Redesigning a two-helix minibinder against IalB

Target, invasion associated locus B (IalB) protein from Pleomorphomonadaceae: MNGRTLATALILLVGAATTATAQTPTLLEQQGDWAAYGYTAGGGKVCYIISQPKASEPKGVNRDPIYMFVTNRPKEGVNHEISVITGYPYKEGSKTTIKIGSDTFVLFTKEDGAWVENAAEEARMITSMRAGADMVVSGTSRRGTVTTDTYSLKGVTAALKRIDTECR
Starting binder, 73 residues: EEEERREELLRKLEKMFAQFLKMLRKMEKEMEKMKKKNGEDSERLRERLAKLFAVIQIMIQRMLPMAEELQRQ

Structure prediction before any mutation:
Amino acid sequence: MNGRTLATALILLVGAATTATAQTPTLLEQQGDWAAYGYTAGGGKVCYIISQPKASEPKGVNRDPIYMFVTNRPKEGVNHEISVITGYPYKEGSKTTIKIGSDTFVLFTKEDGAWVENAAEEARMITSMRAGADMVVSGTSRRGTVTTDTYSLKGVTAALKRIDTECR
Amino acid sequence: EEEERREELLRKLEKMFAQFLKMLRKMEKEMEKMKKKNGEDSERLRERLAKLFAVIQIMIQRMLPMAEELQRQ
């Protein structure tokens, strides 16, 4: 397959996808290793910040894309909702552990996602993220493999400020 | 140097496109689950779909300039 054929096919496919949606996320701001986005869906404004790990272990495994989000949905009363997409289905009943400095947070899992269990722990984690430099996310796959994903927290405070302003 | 830069850009685009296709399949699977769910399970599933949609759109926004750059020859 040559490069021109691939590029042409991608442009046609992507062009069709973009014309089918009126709610494409708009980049608000890139702050360090965190990007802030906004869009309108279901009659309300939604903002989030997003990052990917800077390092993941074990290496050489087949994983889907890995992301972490912090989301504001003011119309639905959602503020600073933390979610992880881990890139594999979690072992059923397992928990995800997040360490930021000396702080530890435990997230419940479902399929390939992880969330903080209650608002108080979510607020504590946001405070810890603002104060920390790195964040280590550990999870267990359906096959029993333990993964460790390290995120940079550089820029997270500024990115949070942007979505707190935009989606109030 | 220009040729090496274009080859690297192509490799990066191919990798991103493969990841993009994986995310589309993942979105399709989540939509199938949505057809079967009601109530509170449906609300969590809808949130996952919104996040998948957002990631897919970000990937499109990143790939388009790369594809256009490669096609300008």

The structures and the changes in binding described here are all computed; none has been measured in the laboratory.

The site on the target has two parts. One is a greasy N-terminal helix that presents Leu6, Leu10, Ile11, Leu13 and Val14. The other is a strand surface with aromatic residues (Tyr37, Tyr48, Tyr67, Phe69, Trp115) and a charged rim (Asp64, Arg73, Glu81, Lys110, Glu111, Asp112). The binder is a pair of helices. In the starting model, helix 1 lays Phe17 on the target's Leu6, Leu10 and Leu13, while helix 2 runs across the strands, with Val55 on Tyr67 and Phe69 and Ile58 on Tyr37 and Ile50. All mutations below are in the binder, and each variant is compared with the baseline, the best design up to that point.

1. R44F + L45Q changes two neighbors near the start of helix 2. The variant is predicted to bind better than the starting design and becomes the baseline. Arg44 only grazes the target's Phe108 and Trp115, whereas Phe44 packs against Lys110 and Trp115. Leu45 has no steady partner, and Gln45 makes just a light contact with Glu111. An aromatic ring probably suits the surface beside Trp115 better than a loosely held arginine, though the two mutations are not separated.

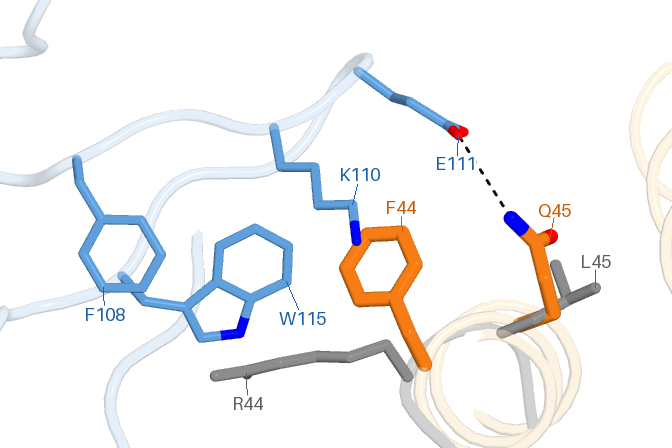
Close-up of R44F + L45Q beside the target's Lys110, Glu111 and Trp115, with the old side chain in gray, the new one in orange and the target's residues in blue. These views use one predicted model apiece and draw its polar contacts as dashes; only those that persist from model to model count as bonds in the text.

2. I60W + A67I + E68F enlarges three side chains toward the end of helix 2, by the target's N-terminal helix. The change is predicted to be harmless, no more, and the baseline stays. Trp60 still packs on Val14, Ile67 adds Leu10 to the contacts Ala67 has with Ala7 and Ile11, and Phe68 stays on Ile11. Meanwhile the binder's Met63 loses Leu10, and Leu64 loses Ile11 and Val14. The new bulk seems to replace existing contacts rather than add to them.

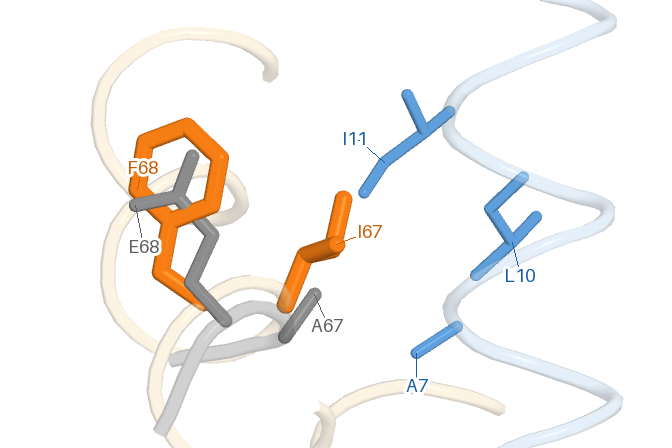
Close-up of A67I + E68F with the target's Ala7, Leu10 and Ile11.

3. Q19E + F44H + V55I touches helix 1 once and helix 2 twice. This variant is predicted to diminish binding, so the baseline is kept. In the baseline, Gln19 rests on the target's Pro65, Phe44 on Lys110 and Trp115, and Val55 on Tyr67 and Phe69. The variant's model is too uncertain for its new contacts to be read. Histidine is smaller and more polar than phenylalanine, which may weaken the packing at 44, but the three mutations cannot be told apart.

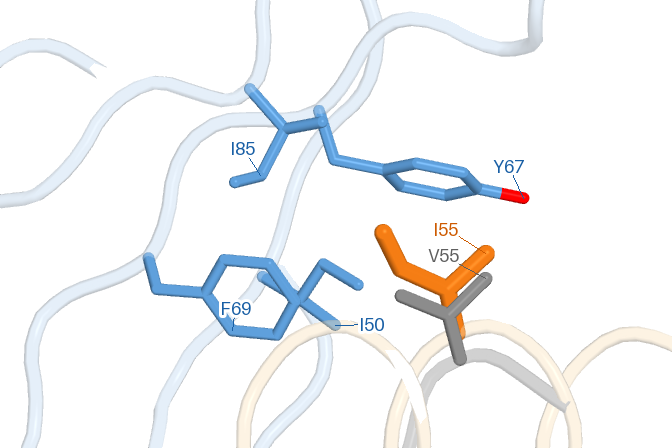
Close-up of V55I with the target's Ile50, Tyr67, Phe69 and Ile85.

4. R48M + I58A + Q71E spreads three mutations along helix 2. The modelled interface deteriorates, and the baseline does not move. Arg48 pairs with the target's Glu111 and Asp112, Ile58 fills the space by Tyr37 and Ile50, and Gln71 hydrogen-bonds to Thr8. No trustworthy placement emerges for the replacements. Trimming Ile58 to alanine removes nonpolar surface facing a tyrosine and an isoleucine, a plausible part of the loss, though not an isolated one.

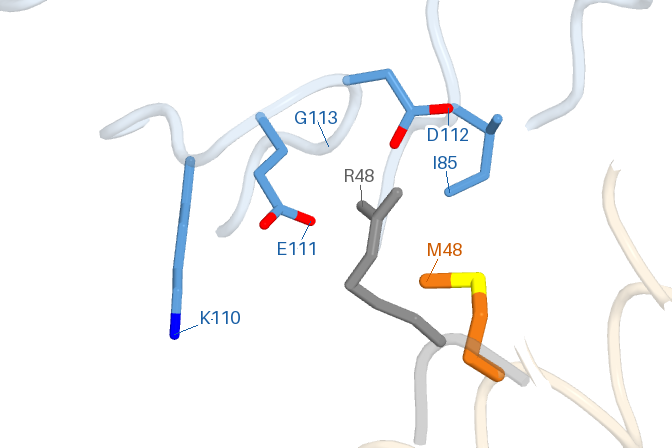
Close-up of R48M with the target's Ile85, Lys110, Glu111, Asp112 and Gly113.

5. A50E + L52Y works on the middle of helix 2, above the strands. It is predicted to boost binding, and the variant becomes the baseline. Ala50 does little more than brush Tyr39, while Glu50 forms a salt bridge with the target's Arg73. Leu52 has no steady contact, while Tyr52 packs on Ile85 and hydrogen-bonds to Asp112. Opposite charge at 50 and a ring with a polar end at 52 both seem to fit their surroundings; how much each contributes is unknown.

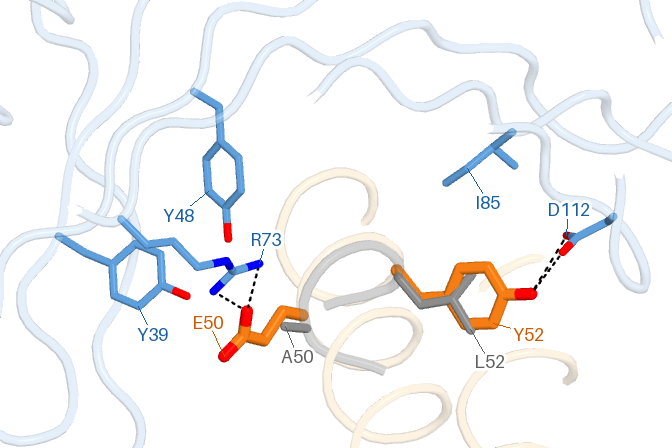
Close-up of A50E + L52Y with the target's Tyr39, Tyr48, Arg73, Ile85 and Asp112.

6. E47R + V55I pairs a charge reversal with one extra methylene group, both on helix 2. The variant is predicted to bind better and is carried forward. Glu47 sits near the target's Glu81, like facing like; Arg47 makes a salt bridge with Glu81 instead, although it also lies close to Arg73. Ile55 keeps Val55's packing on Tyr67 and Phe69 and reaches Ile85 as well. Relief of the repulsion at Glu81 is a likely contributor. V55I also appears in the weaker variant 3, so its own effect remains open.

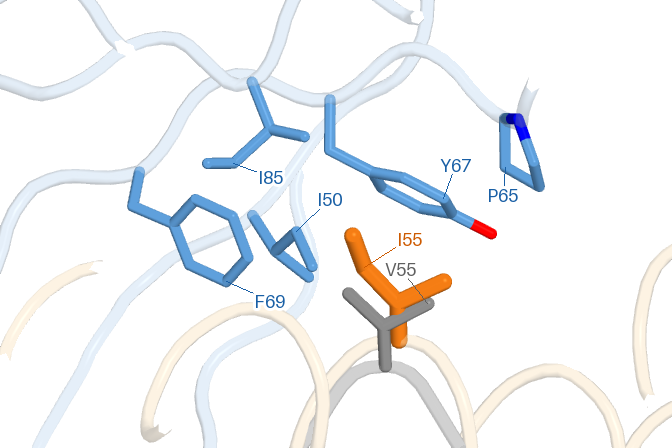
Close-up of V55I with the target's Ile50, Pro65, Tyr67, Phe69 and Ile85.

7. F17Y + K26A + M63V alters two helix 1 positions and one on helix 2. It is predicted to be strongly harmful, and the baseline stands. Phe17 packs on the target's Leu6, Leu10 and Leu13, Lys26 forms salt bridges with Asp64 and Asp112, and Met63 covers Leu10. The variant's model gives no reliable view of what replaces them. Alanine cannot make the salt bridges of Lys26, which probably costs something, but the blame cannot be divided among the three.

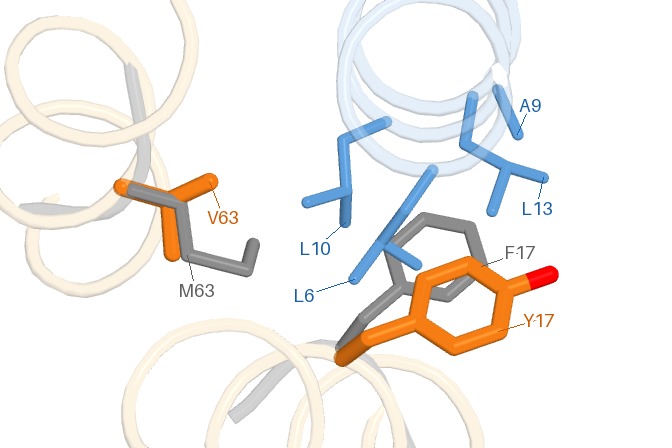
Close-up of F17Y + M63V with the target's Leu6, Ala9, Leu10 and Leu13.

8. K22I + R48M + L49I puts nonpolar side chains at one helix 1 and two helix 2 positions. The modelled interface improves, giving a new baseline. Lys22 gives up its salt bridge with the target's Asp64, and Ile22 simply packs there. Arg48 gives up salt bridges with Glu111 and Asp112, and Met48 settles on Ile85 and Trp115. Position 49 has no steady target contact either way. Methionine's flexible, greasy chain may suit Ile85 and Trp115, yet R48M also sits in the weaker variant 4, so its partners and the background matter.

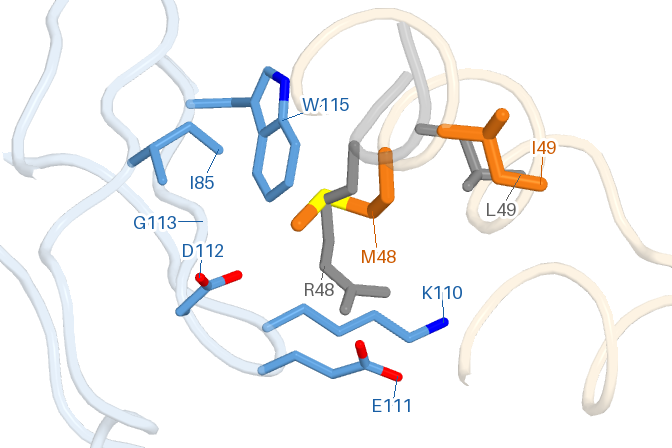
Close-up of R48M + L49I with the target's Ile85, Glu111, Asp112 and Trp115.

9. F44E + I60Y changes both ends of helix 2's contact surface. Binding is predicted to be much worse, and the baseline remains. Phe44 packs on the target's Lys110, Glu111 and Trp115; Glu44 keeps only a salt bridge with Lys110. Ile60 rests on Val14, and Tyr60 finds no steady partner. One salt bridge probably does not repay the lost nonpolar packing, although the two positions are not tested separately.

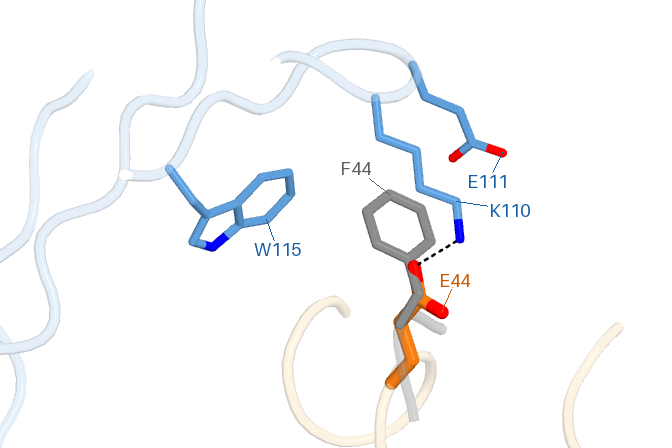
Close-up of F44E with the target's Lys110, Glu111 and Trp115.

10. R47F is a single mutation, on the part of helix 2 that crosses the strands. It is predicted to be helpful, and the variant becomes the baseline. By this stage Arg47 has no steady contact with the target, while Phe47 packs on Glu81, Ser83 and Trp115. Since nothing else changes, the predicted gain belongs to this position. A flat aromatic side chain likely makes better use of the surface near Trp115 than an arginine without a settled partner.

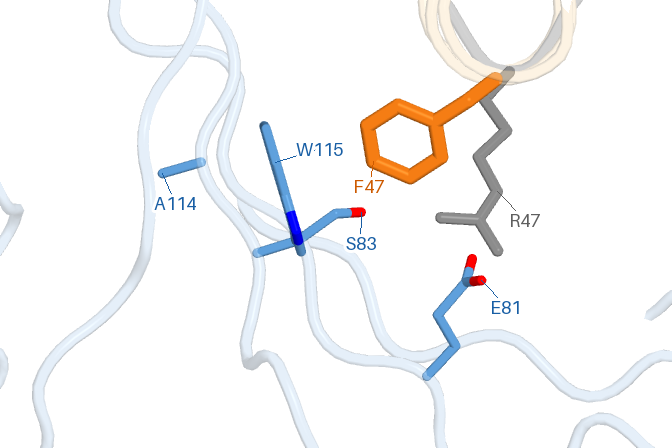
Close-up of R47F with the target's Glu81, Ser83, Ala114 and Trp115.

11. M59K + Q61D introduces charge at two nearby positions in the second half of helix 2. This is predicted to be severely harmful, so the baseline holds. Met59 packs on the target's Pro65, and the side chain of Gln61 hydrogen-bonds to the backbone of Pro25. The variant's contacts cannot be read with confidence. Lysine is a poor substitute for methionine against a proline, which may be part of the problem, but Q61D is present too.

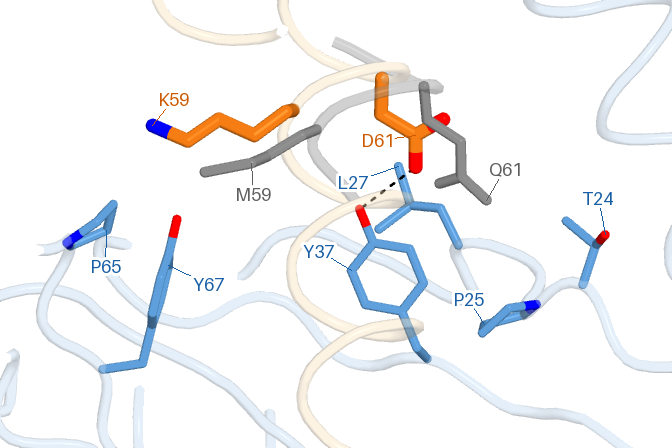
Close-up of M59K + Q61D with the target's Pro25, Tyr37, Pro65 and Tyr67.

12. L10E + A54G changes one position on each helix. The variant is predicted to bind worse, and the baseline is retained. Glu10 still touches the target's Gly3, as Leu10 does. Ala54 packs on Tyr48 and Phe69, whereas Gly54 has only a hydrogen bond from its backbone to Tyr48. Glycine has no side chain to cover the two rings and tends to loosen a helix, so A54G is a reasonable suspect, not a proven one.

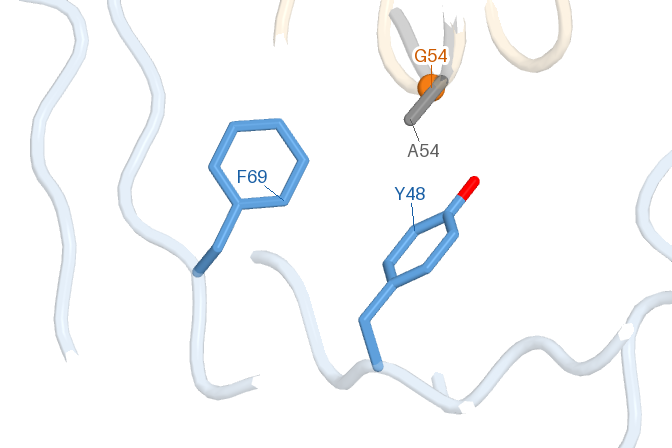
Close-up of A54G with the target's Tyr48 and Phe69.

13. Q45D + K51R makes two conservative swaps on helix 2. They are predicted to be neutral, and the baseline is unchanged. Gln45's faint touch on the target's Glu111 disappears with Asp45. Arg51 keeps Lys51's packing on Phe69 and Ile85 and its salt bridge with Glu81, but exchanges a hydrogen bond to Thr71 for one to Ser83. With the positive charge preserved at 51, a small effect is unsurprising.

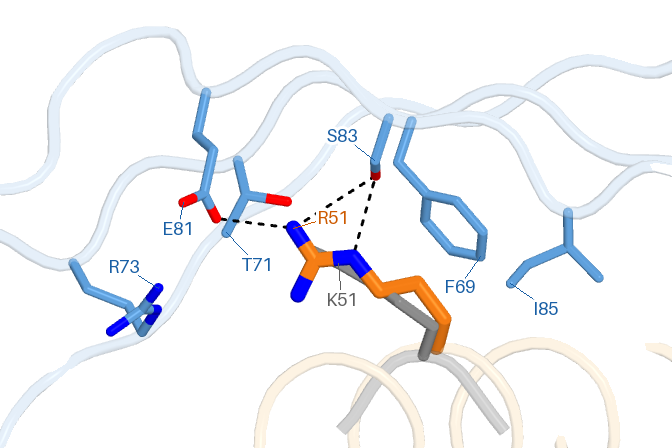
Close-up of K51R with the target's Phe69, Thr71, Glu81, Ser83 and Ile85.

14. F47R + A54G + R62L makes three changes along helix 2. The modelled interface deteriorates sharply, leaving the baseline in place. Phe47 packs on the target's Glu81, Ser83 and Trp115; Arg47 instead pairs with Glu81 while crowding Arg73. Gly54 barely meets Tyr48, and Leu62 loses Arg62's light contact with Gln52 and Tyr67. Lost aromatic packing at 47 is the likeliest contributor, given that the reverse change helps on its own in variant 10.

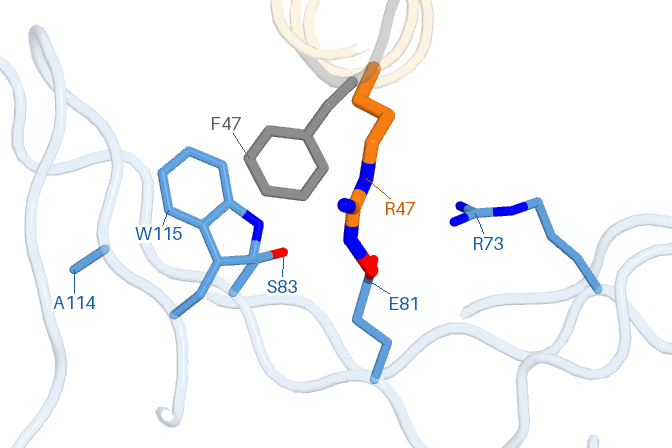
Close-up of F47R with the target's Arg73, Glu81, Ser83 and Trp115.

15. Q19E + F47R + I58A combines one helix 1 mutation with two on helix 2. It is predicted to diminish binding, and the baseline stays. Glu19 still rests on the target's Pro65. Arg47 lies against Arg73, another positive charge, and forms a salt bridge with Glu76, but the packing on Ser83 and Trp115 is gone. Ala58 keeps Tyr37 and loses Ile50. Less nonpolar contact at 47 and 58 probably explains the drop, in unknown proportions.

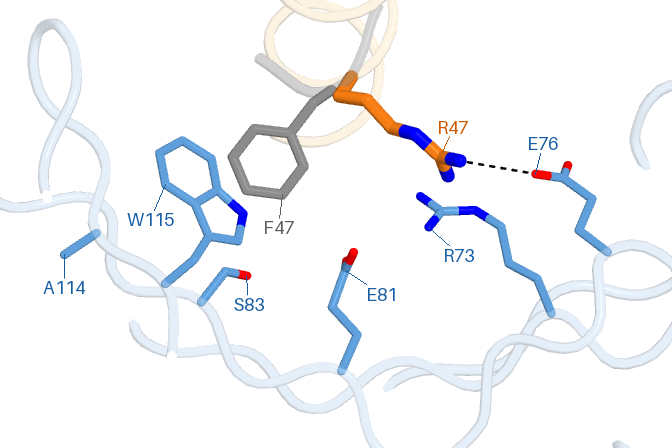
Close-up of F47R with the target's Arg73, Glu76, Glu81, Ser83 and Trp115.

16. M23I + Q61D + Q71E changes one helix 1 position and two on helix 2. The variant is predicted to bind better and becomes the baseline. Ile23 packs on the target's Pro65 as Met23 does. Asp61 trades the hydrogen bond with Pro25's backbone for a hydrogen bond and packing on Tyr37. Glu71 keeps the hydrogen bond to Thr8 but leaves Ile11. Other contacts are lost, including Tyr52's with Asp112, so the gain is only partly explained; the new partner at Tyr37 may help.

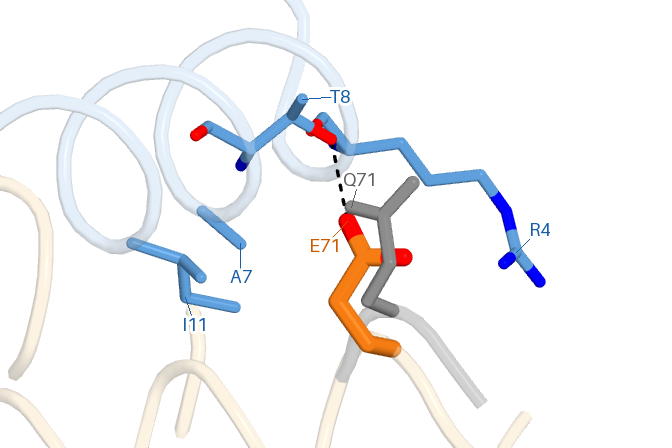
Close-up of Q71E with the target's Arg4, Ala7, Thr8 and Ile11.

17. D41R + E68Q changes a charged residue at the start of helix 2 and another near its end. The effect is predicted to be negligible, and the baseline is kept. Asp41 has a salt bridge with the target's Lys110, which Arg41 loses, while position 68 has no steady contact before or after. The contacts alone would suggest a penalty at 41, and they do not explain why none appears.

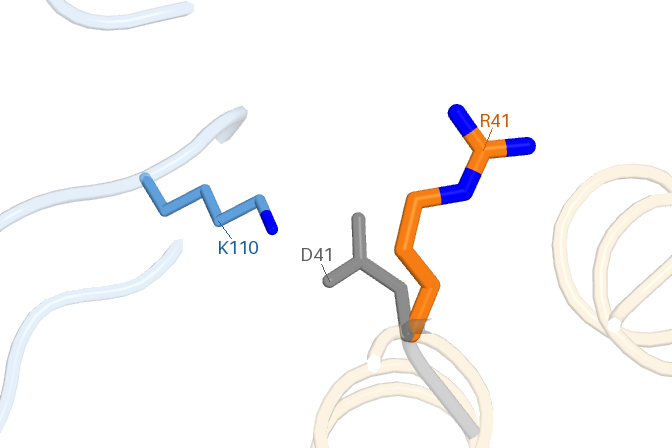
Close-up of D41R with the target's Lys110.

The best design overall is variant 16, predicted to bind far better than the starting design.

Final binder: EEEERREELLRKLEKMFAQFLIILRKMEKEMEKMKKKNGEDSEFQRFMIEKYFAIIQIMIDRMLPMAEELERQ

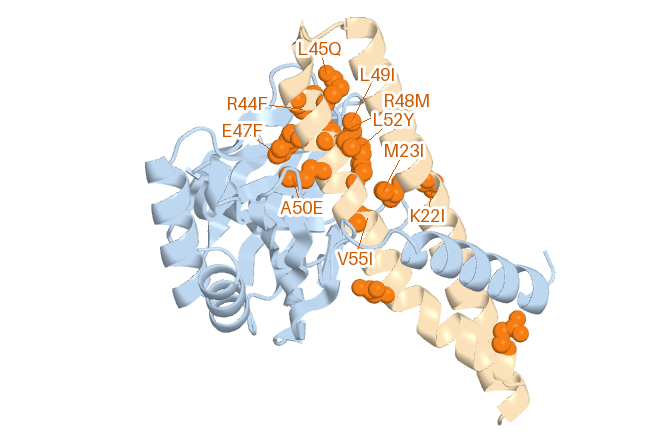
The whole final complex, with the target in pale blue, the binder in pale orange and the side chains that differ from the start as orange spheres.

What this target wants, as far as the predictions go, is a binder whose second helix lays nonpolar and aromatic side chains over the strands. Position 47 is the clearest case: phenylalanine beats arginine there when tested alone, and both variants that restore arginine do worse. Phenylalanine is also favored at 44, beside Lys110 and Trp115; the variants with histidine or glutamate there score worse, though always with other mutations present. Ile58, against Tyr37 and Ile50, appears worth keeping, since both variants that cut it to alanine lose ground. Ala54 looks better than glycine against Tyr48 and Phe69, with the same caution.

Charge is favored where it meets its opposite: Glu50 with Arg73, and a positive residue at 51 near Glu81, where lysine and arginine look equivalent. Not every salt bridge matters, however. Those of Lys22 and Arg48 are given up in a variant that improves, and that of Asp41 goes without visible cost.

On helix 1, Phe17 over the target's leucines and Lys26 near Asp64 and Asp112 are sensible to preserve, because the variant that changes both, along with Met63, fails badly in the predictions. Isoleucine at 55, methionine at 48, and the acids at 61 and 71 each appear in both better and worse variants, so they are best treated as dependent on context. The changes to avoid are polar or charged replacements for packed nonpolar residues, and added bulk near the N-terminal helix that merely displaces contacts already made.